A tyrosine flanked by arginines sat on a loop at this site on the succinoglycan biosynthesis protein from Tistrella sp., offering an aromatic ring amid positive charge. Every structure and binding outcome described here was computed, and none was measured.

Target sequence, possibly a single domain: MVRPWVRFSLLCLLMVPWSGCAAAEQITGSARVIDGDTLSVDGTRIRLYGIDAPETKQSCLDEMQRRWACGREATQWLRSLVSGQTVVCDVLDQDRYGRVVGRCLVNGYDINRRMVADGMAVAYVNYSRDYVADQASAQAAGRGLWAGRFTMPWEYRRQSRPQ

Starting minibinder, 79 residues: DEDFEEKFKDIKLFYNAVNFANKLFLKLGDEELENMADSILDMIDKVDPGDDPTEEEKKELYKKGKKLYEKYKKKYKNQ

Modelled complex:
């Protein structure tokens, strides 16, 4: 005798291989910030879709060419957006390492977009063009990273990895 | 334990296993094992999604994963 909950699971298994894993999956809960583009929501690590934040150890230059800890600032900014809040994340993909890639909302506001619009992350166009306009707005206003000069986060990672 | 190495040569399977373990330890309230799992996930999270881990990075990930598994086994499977 199969319990009703087991029948739901079996039905998903029969449908998933052919339809893909595009079913609308949401992860909801309190968040722990890992870095400027990665959260743990209800214990599940989620990489913020379509954005790339400076690495935690990365420094940037402000308008007066003074160094500032832009990686730590981006992390703290994300923390300020989610602290004490319920975060709802739509699972959009898994990357090649199995990392969950998602779009996360607080009170209905897209925090992936907030990070780019506030100049604390860049639009990562290899994965999405959704935040290009938000980046353009941050650039025009000289917000965050765009106040001065910085190395793109993917370039910083490439320079930092041993060969 | 040689099975551990074979089972987790696929980094995606390894990541999923550690991520599941991290969530389990959070729910169990086991801060030590949760932190060990977090450390492993942090190493993977630093790899650009378009890149593969280096052989040195894989070796270190495997070493930490085996240590986590042995500690979990000792703490929960010997009770």
């Amino acid at each position: 005798m199969v319990r009703p909950w087991v029948r739901f699971s079996l039905l998903c298994l029969l449908m998933v291989p052919w339809s893909g894993c595009a079913a609308a999956e949401q992860i909801t809960g309190s968040a722990r910030v890992i870095d400027g583009d990665t959260l743990s929501v209800d214990g599940t690590r989620i990489r913020l879709y379509g954005i790339d934040a400076p690495e935690t150890k990365q420094s940037c230059l402000d308008e007066m060419q003074r160094r500032w800890a832009c990686g730590r600032e981006a992390t703290q900014w994300l923390r300020s957006l989610v602290s004490g809040q319920t975060v709802v994340c739509d699972v959009l993909d898994q990357d090649r390492y199995g990392r969950v890639v998602g779009r996360c909302l607080v009170n209905g506001y897209d925090i992936n977009r907030r990070m780019v619009a506030d100049g604390m992350a860049v639009a990562y166009v290899n994965y999405s063009r959704d935040y290009v306009a938000d980046q353009a707005s941050a650039q025009a206003a000289g917000r965050g990273l765009w106040a001065g000069r910085f190395t793109m986060p993917w370039e910083y990672r490439r320079q930092s990895r041993p060969q | 334990d040689e099975d551990f190495e074979e089972k987790f040569k696929d980094i995606k399977l390894f990541y999923n296993a550690v991520n599941f373990a991290n969530k389990l330890f959070l729910k169990l309230g086991d801060e030590e094992l949760e932190n060990m799992a977090d450390s492993i996930l942090d190493m993977i999270d630093k790899v650009d999604p378009g890149d593969d881990p280096t052989e040195e990075e894989k070796k270190e990930l495997y070493k930490k994963g085996k240590k986590l598994y042995e500690k979990y086994k000792k703490k929960y499977k010997n009770q």

That tyrosine was the target's Tyr97, and the binder's Ile11, Lys12, Tyr15, Ile44, Val47 and Pro53 gathered around it. Acidic residues on the binder's third helix faced Arg32 and Arg45 on the target's strands. Each design was made from the current lead, initially the starting sequence, and compared with it. All substitutions were in the binder.

The first design combined isoleucine 11 to valine, aspartate 45 to isoleucine, proline 49 to alanine and proline 53 to threonine. Ile11 and Pro53 had rested on the target's Tyr97, Pro49 on its Arg47 and Tyr127, and Asp45 had formed a salt bridge with its Arg45. The design was predicted to bind worse and gave no reliable pose. Losing a charge pair while disturbing the packing around the ring may have been responsible.

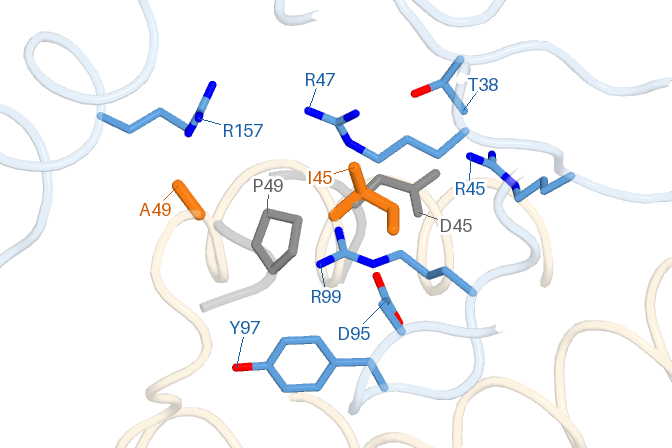
Aspartate 45 to isoleucine and proline 49 to alanine, overlaid on the earlier pose near Arg45, Arg47 and Tyr97, with old side chains gray, new ones orange and target residues blue. Only one of the repeated predictions is pictured each time, with dashes for its possible hydrogen bonds; the text counts only contacts that most of the models share.

Leucine 41 to methionine changed a single third-helix residue that lay against the target's Arg45. It was predicted to destabilize the complex. The binder could not be placed with confidence, so no contacts explained the cost of this conservative change.

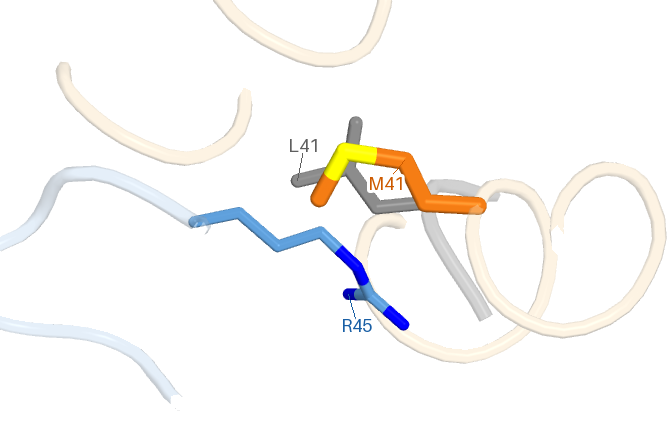
Leucine 41 to methionine beside the target's Arg45.

Next came lysine 23 to arginine, leucine 41 to lysine, lysine 46 to alanine and proline 49 to tyrosine. On the target, Lys23 had hydrogen-bonded to Thr44, Leu41 had contacted Arg45, Lys46 had grazed Arg99 and Arg157, and Pro49 had met Arg47 and Tyr127. A weaker binder was expected, and its pose was uncertain. A lysine facing Arg45 could have been repelled, although any of the four might have contributed.

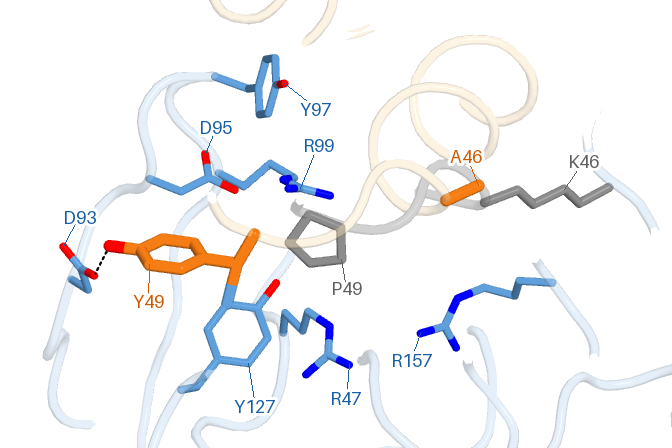
Proline 49 to tyrosine and lysine 46 to alanine near the target's Arg47, Arg99, Tyr127 and Arg157.

Tyrosine 15 to isoleucine was paired with leucine 26 to glutamine on the second helix. Tyr15 had covered the target's Tyr97, Gly98 and Arg99, while Leu26 had just reached its Gly43. Predicted binding was about the same, and the lead was kept. Ile15 retained only the Tyr97 contact, and Gln26 brushed the target's Arg32, Ser40 and Gly43. The binder's Asp52 gained a hydrogen bond to Tyr97, perhaps offsetting packing lost here and at Lys12 and Val47.

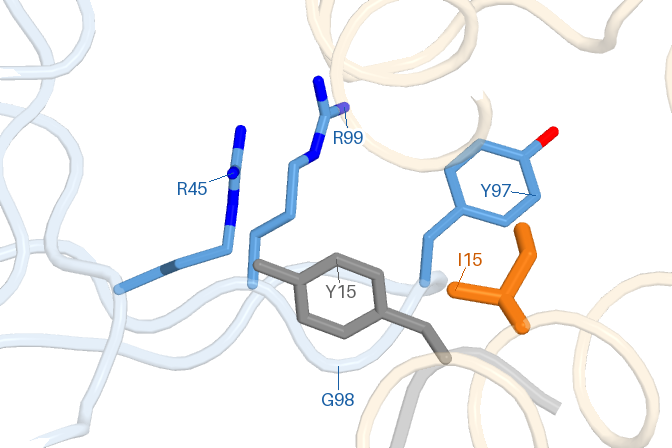
Tyrosine 15 to isoleucine beside the target's Tyr97, Gly98 and Arg99.

Another design joined asparagine 16 to serine with aspartate 45 to leucine. Asn16 had made marginal contact with the target's Gly98. Asp45 had paired with its Arg45 and bonded through the backbone to its Arg99. The pair was predicted to bind worse, with no dependable pose. The missing carboxylate was the likelier cause, since leucine cannot balance an arginine's charge.

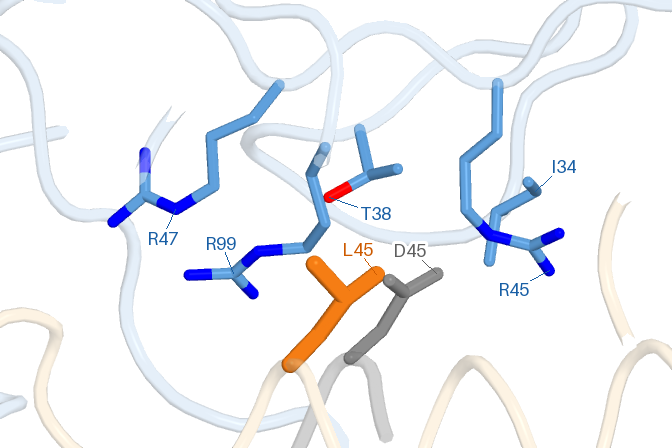
Aspartate 45 to leucine near the target's Thr38, Arg45 and Arg99.

Asparagine 22 to tyrosine came with valine 47 to isoleucine. Asn22, on the second helix, had no lasting target contact. Val47, in the loop after the third helix, had leaned on the target's Tyr97 and made a backbone hydrogen bond to its Arg99. Together they were predicted to stabilize the complex, and this design became the current lead. Tyr22 hydrogen-bonded to the target's Arg32 and lay over its Gly43, while Ile47 kept valine's contacts and nearby backbone bonds rearranged. The tyrosine's reach and the fuller aliphatic side chain may both have helped.

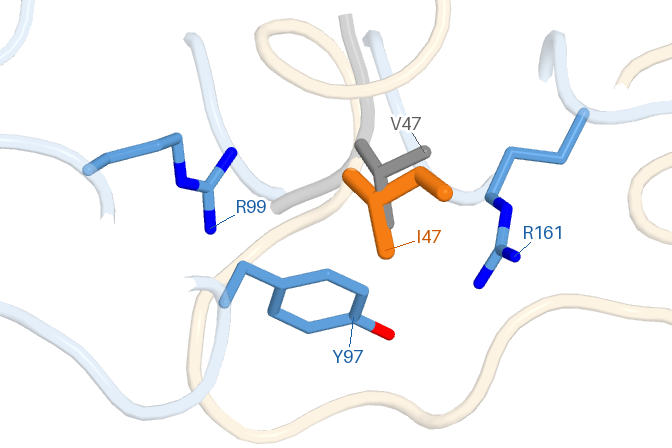
Valine 47 to isoleucine with the target's Tyr97, Arg99 and Arg161.

Aspartate 45 to threonine and glycine 50 to proline altered the salt-bridge partner of the target's Arg45 and a loop residue that skimmed its Arg96. This was expected to be a much weaker binder, and no trustworthy pose emerged. Threonine lacks the negative charge, and proline may have denied the loop a shape that glycine allowed.

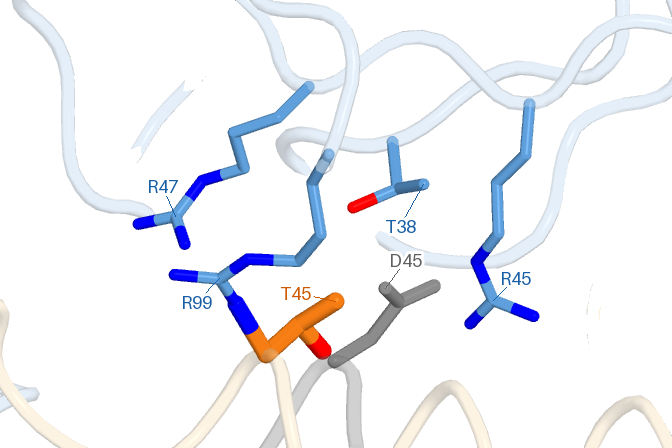
Aspartate 45 to threonine near the target's Thr38, Arg45 and Arg99.

Lysine 12 to glutamate, tyrosine 22 to methionine, methionine 43 to tyrosine and isoleucine 44 to valine were made together. On the target, Lys12 had touched Tyr97 and Gly98, Tyr22 had engaged Arg32 and Gly43, and Ile44 had met Tyr97 and Arg99. Met43 had no regular partner. The design was predicted to bind worse. Glu12 and Val44 preserved their contacts and Tyr43 made none, but Met22 lost the hydrogen bond and most of the packing, making it the most visible suspect.

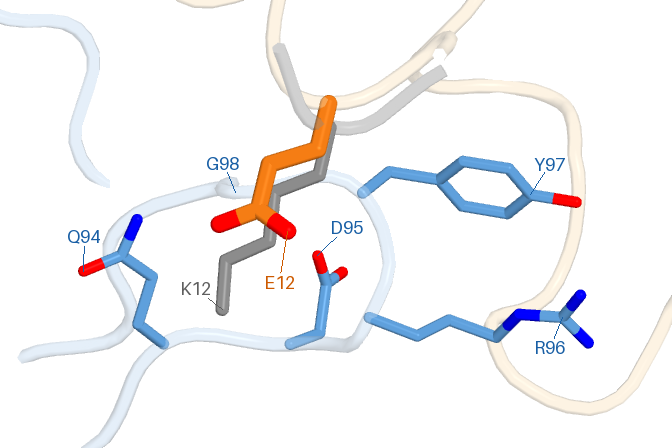
Lysine 12 to glutamate beside the target's Arg96, Tyr97 and Gly98.

The following design carried glutamate 34 to tyrosine, aspartate 42 to serine, isoleucine 47 to glycine and proline 53 to leucine. Glu34 had no persistent contact, Asp42 had paired with the target's Arg45, and Ile47 and Pro53 had pressed on its Tyr97. The set was predicted to destabilize the complex. Tyr34 bonded to the target's Arg32, Leu53 stayed on Tyr97, and a few contacts appeared elsewhere. These apparently did not make up for the salt bridge lost with Ser42 and the ring packing lost with Gly47.

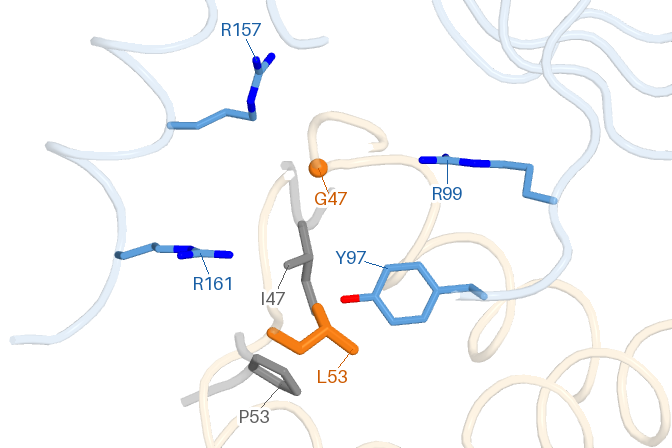
Isoleucine 47 to glycine and proline 53 to leucine near the target's Tyr97, Arg99 and Arg161.

Lysine 12 to serine was combined with aspartate 38 to leucine, leucine 41 to phenylalanine and lysine 46 to tyrosine. On the target, Asp38 had bridged Arg32 and Arg45, Leu41 had adjoined Arg45, Lys12 had covered Tyr97 and Gly98, and Lys46 had grazed Glu55, Arg99 and Arg157. Predicted binding was far worse. Ser12 kept Tyr97, Phe41 kept Arg45, and Tyr46 settled against the target's Arg157 and Ser160. However, Leu38 formed neither salt bridge, and the binder's Asp42 lost its own, as did Asp45 its backbone bond to Arg99. Disruption of this polar network probably outweighed the new packing.

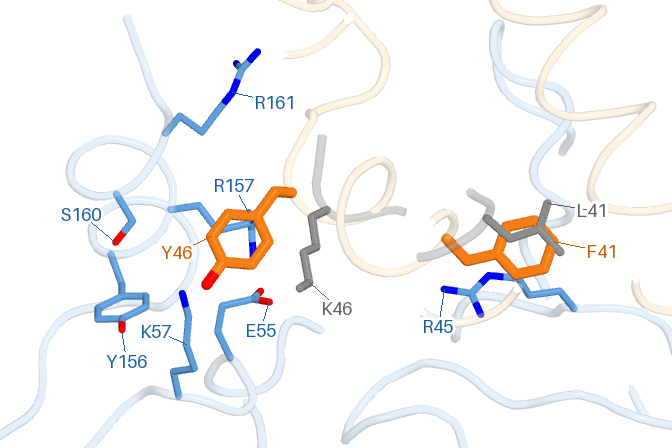
Lysine 46 to tyrosine and leucine 41 to phenylalanine near the target's Arg45, Arg157 and Ser160.

Methionine 43 to isoleucine changed a third-helix position with no consistent target contact. The design was expected to be a stronger binder and became the current lead. Ile43 made no consistent contact either, so the interface did not explain the gain. An effect on the binder's own packing was possible.

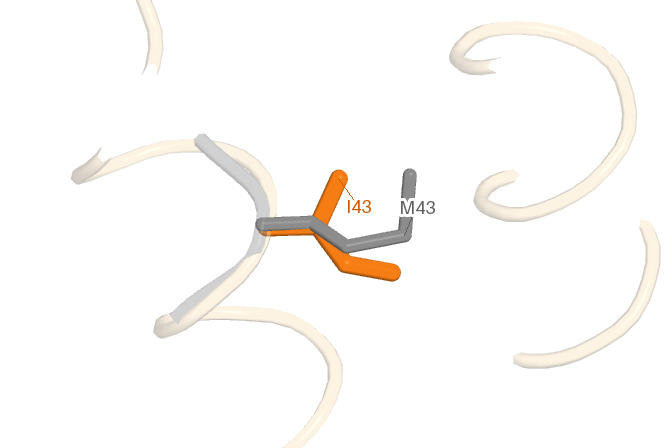
Methionine 43 to isoleucine, with no target residue close enough to draw.

Lysine 12 to alanine, asparagine 16 to isoleucine, asparagine 19 to glutamine and leucine 41 to methionine followed. On the target, Lys12 had lain along Tyr97 and Gly98, Asn16 had brushed Gly98, and Leu41 had met Arg45. Asn19 had no stable partner. Predicted to bind better, this design took over as the current lead. Ala12 kept Tyr97, Ile16 covered Gly98 and Met41 stayed on Arg45. Gln19 packed against the target's Thr44 and Arg45 and hydrogen-bonded to the latter's backbone, plausibly thanks to its extra methylene. No substitution could be credited individually, and Met41 alone had been unfavorable in the starting sequence.

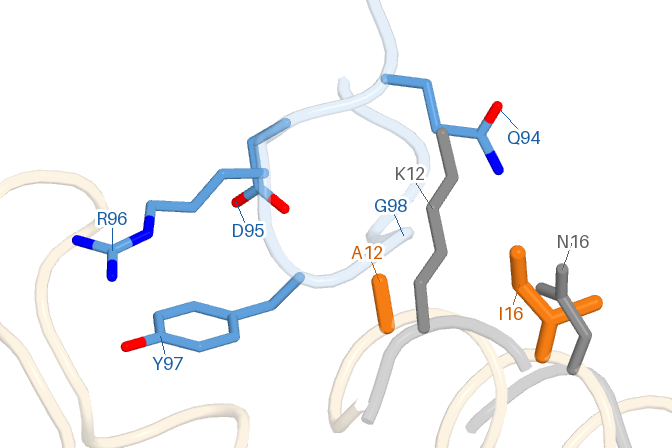
Lysine 12 to alanine and asparagine 16 to isoleucine beside the target's Tyr97 and Gly98.

Glutamine 19 to alanine and isoleucine 47 to phenylalanine changed one residue engaging the target's Thr44 and Arg45 and another engaging its Tyr97 and Arg99. They were predicted to destabilize the complex severely. Ala19 no longer held any contact. Phe47 kept both partners, but the binder's Pro49 lost a backbone bond to the target's Arg96. The missing amide, a loop crowded by the larger ring, or both could have accounted for the drop.

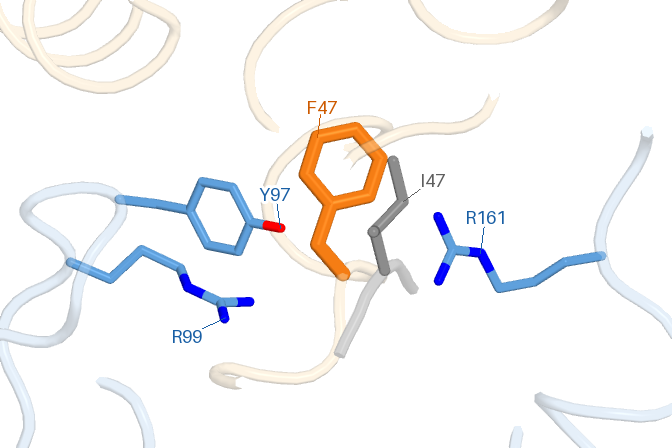
Isoleucine 47 to phenylalanine with the target's Tyr97, Arg99 and Arg161.

Aspartate 38 to lysine reversed the charge of the residue bridging the target's Arg32 and Arg45. A far weaker binder was expected. Both salt bridges vanished, Lys38 sat near the like-charged Arg32, and the binder's Tyr22 came off the target's Gly43. Made alone, this substitution gave strong evidence that the arginine pair favored an acidic partner.

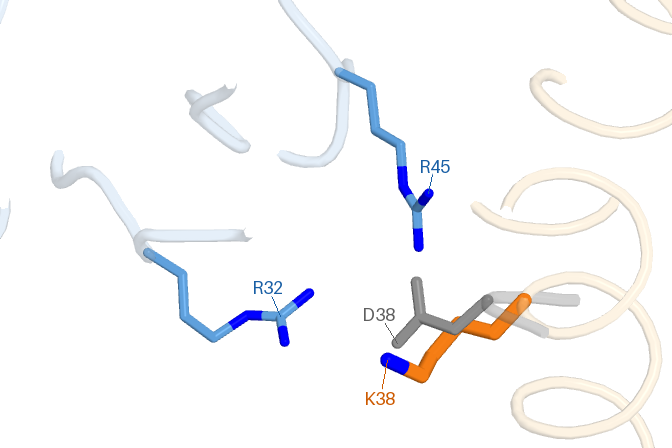
Aspartate 38 to lysine facing the target's Arg32 and Arg45.

Isoleucine 16 to arginine replaced a side chain resting on the target's Gly98. Predicted binding was essentially unchanged, and the lead stood. Arg16 hydrogen-bonded to the target's Gln94 instead, apparently an even trade for the packing.

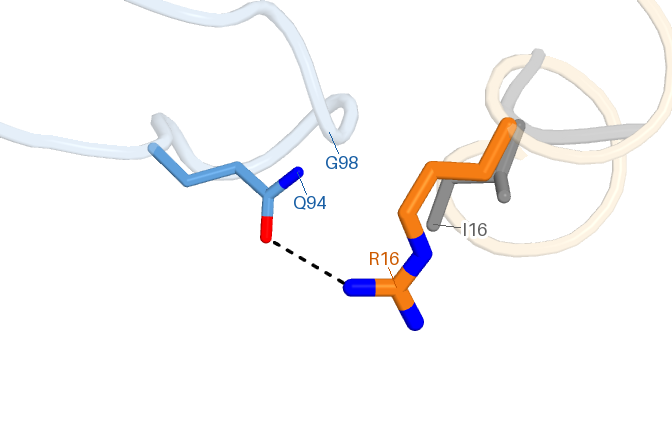
Isoleucine 16 to arginine near the target's Gln94 and Gly98.

Glutamine 19 to arginine was tried with isoleucine 44 to leucine, aspartate 45 to glutamate and aspartate 48 to serine. On the target, Gln19 had held Thr44 and Arg45, Ile44 had met Tyr97 and Arg99, Asp45 had paired with Arg45, and Asp48 with Arg157. The design was predicted to bind much worse and could not be confidently positioned. Adding a positive charge near Arg45 and removing the partner of Arg157 were plausible causes, and the longer Glu45 may also have fitted poorly.

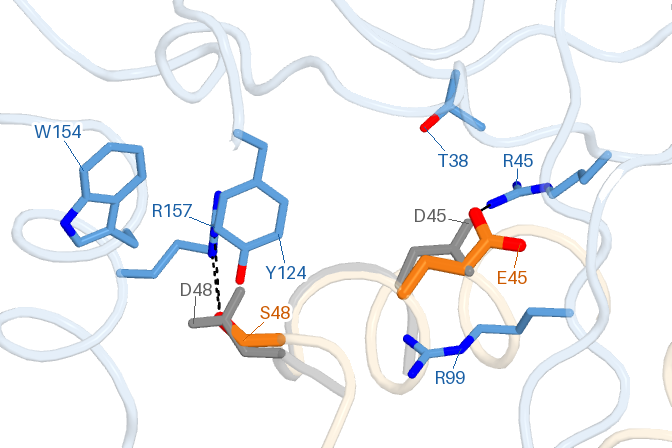
Aspartate 45 to glutamate and aspartate 48 to serine near the target's Arg45, Arg99 and Arg157.

The best design overall carried Ala12, Ile16, Gln19, Tyr22, Met41, Ile43 and Ile47. It was predicted to bind far better than the start, with a confidently modelled interface.

Final sequence: DEDFEEKFKDIALFYIAVQFAYKLFLKLGDEELENMADSIMDIIDKIDPGDDPTEEEKKELYKKGKKLYEKYKKKYKNQ

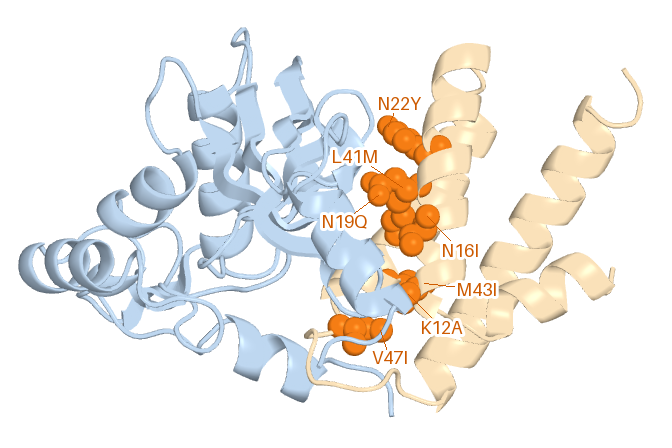
The final complex, with the target pale blue, the binder pale orange and side chains that differ from the start as orange spheres.

The predictions favored a binder that met this target's arginines with acids: Asp38 against Arg32 and Arg45, Asp42 and Asp45 against Arg45, Asp48 against Arg157, Asp52 against Arg96, and Asp51 and Glu57 against Arg161. Only Asp38 was tested alone, but every design that replaced Asp45 lost its pose, even with glutamate.

Around the target's Tyr97, they favored compact nonpolar side chains at binder positions 11, 44, 47 and 53, with the backbone at 44, 45 and 47 bonding to Arg99. Gln19 and Tyr22 supplied the length and polar tips to reach the target's strands, and isoleucine was preferred to methionine at 43. Binder position 16 accepted either isoleucine or arginine, while methionine at 41 appeared to depend on context. The predictions argued against positive charge facing Arg32 and Arg45 and against removing the acidic side chains. Less firmly, since these came with other substitutions, they also argued against shortening Gln19, replacing Tyr22, or putting glycine or phenylalanine at 47.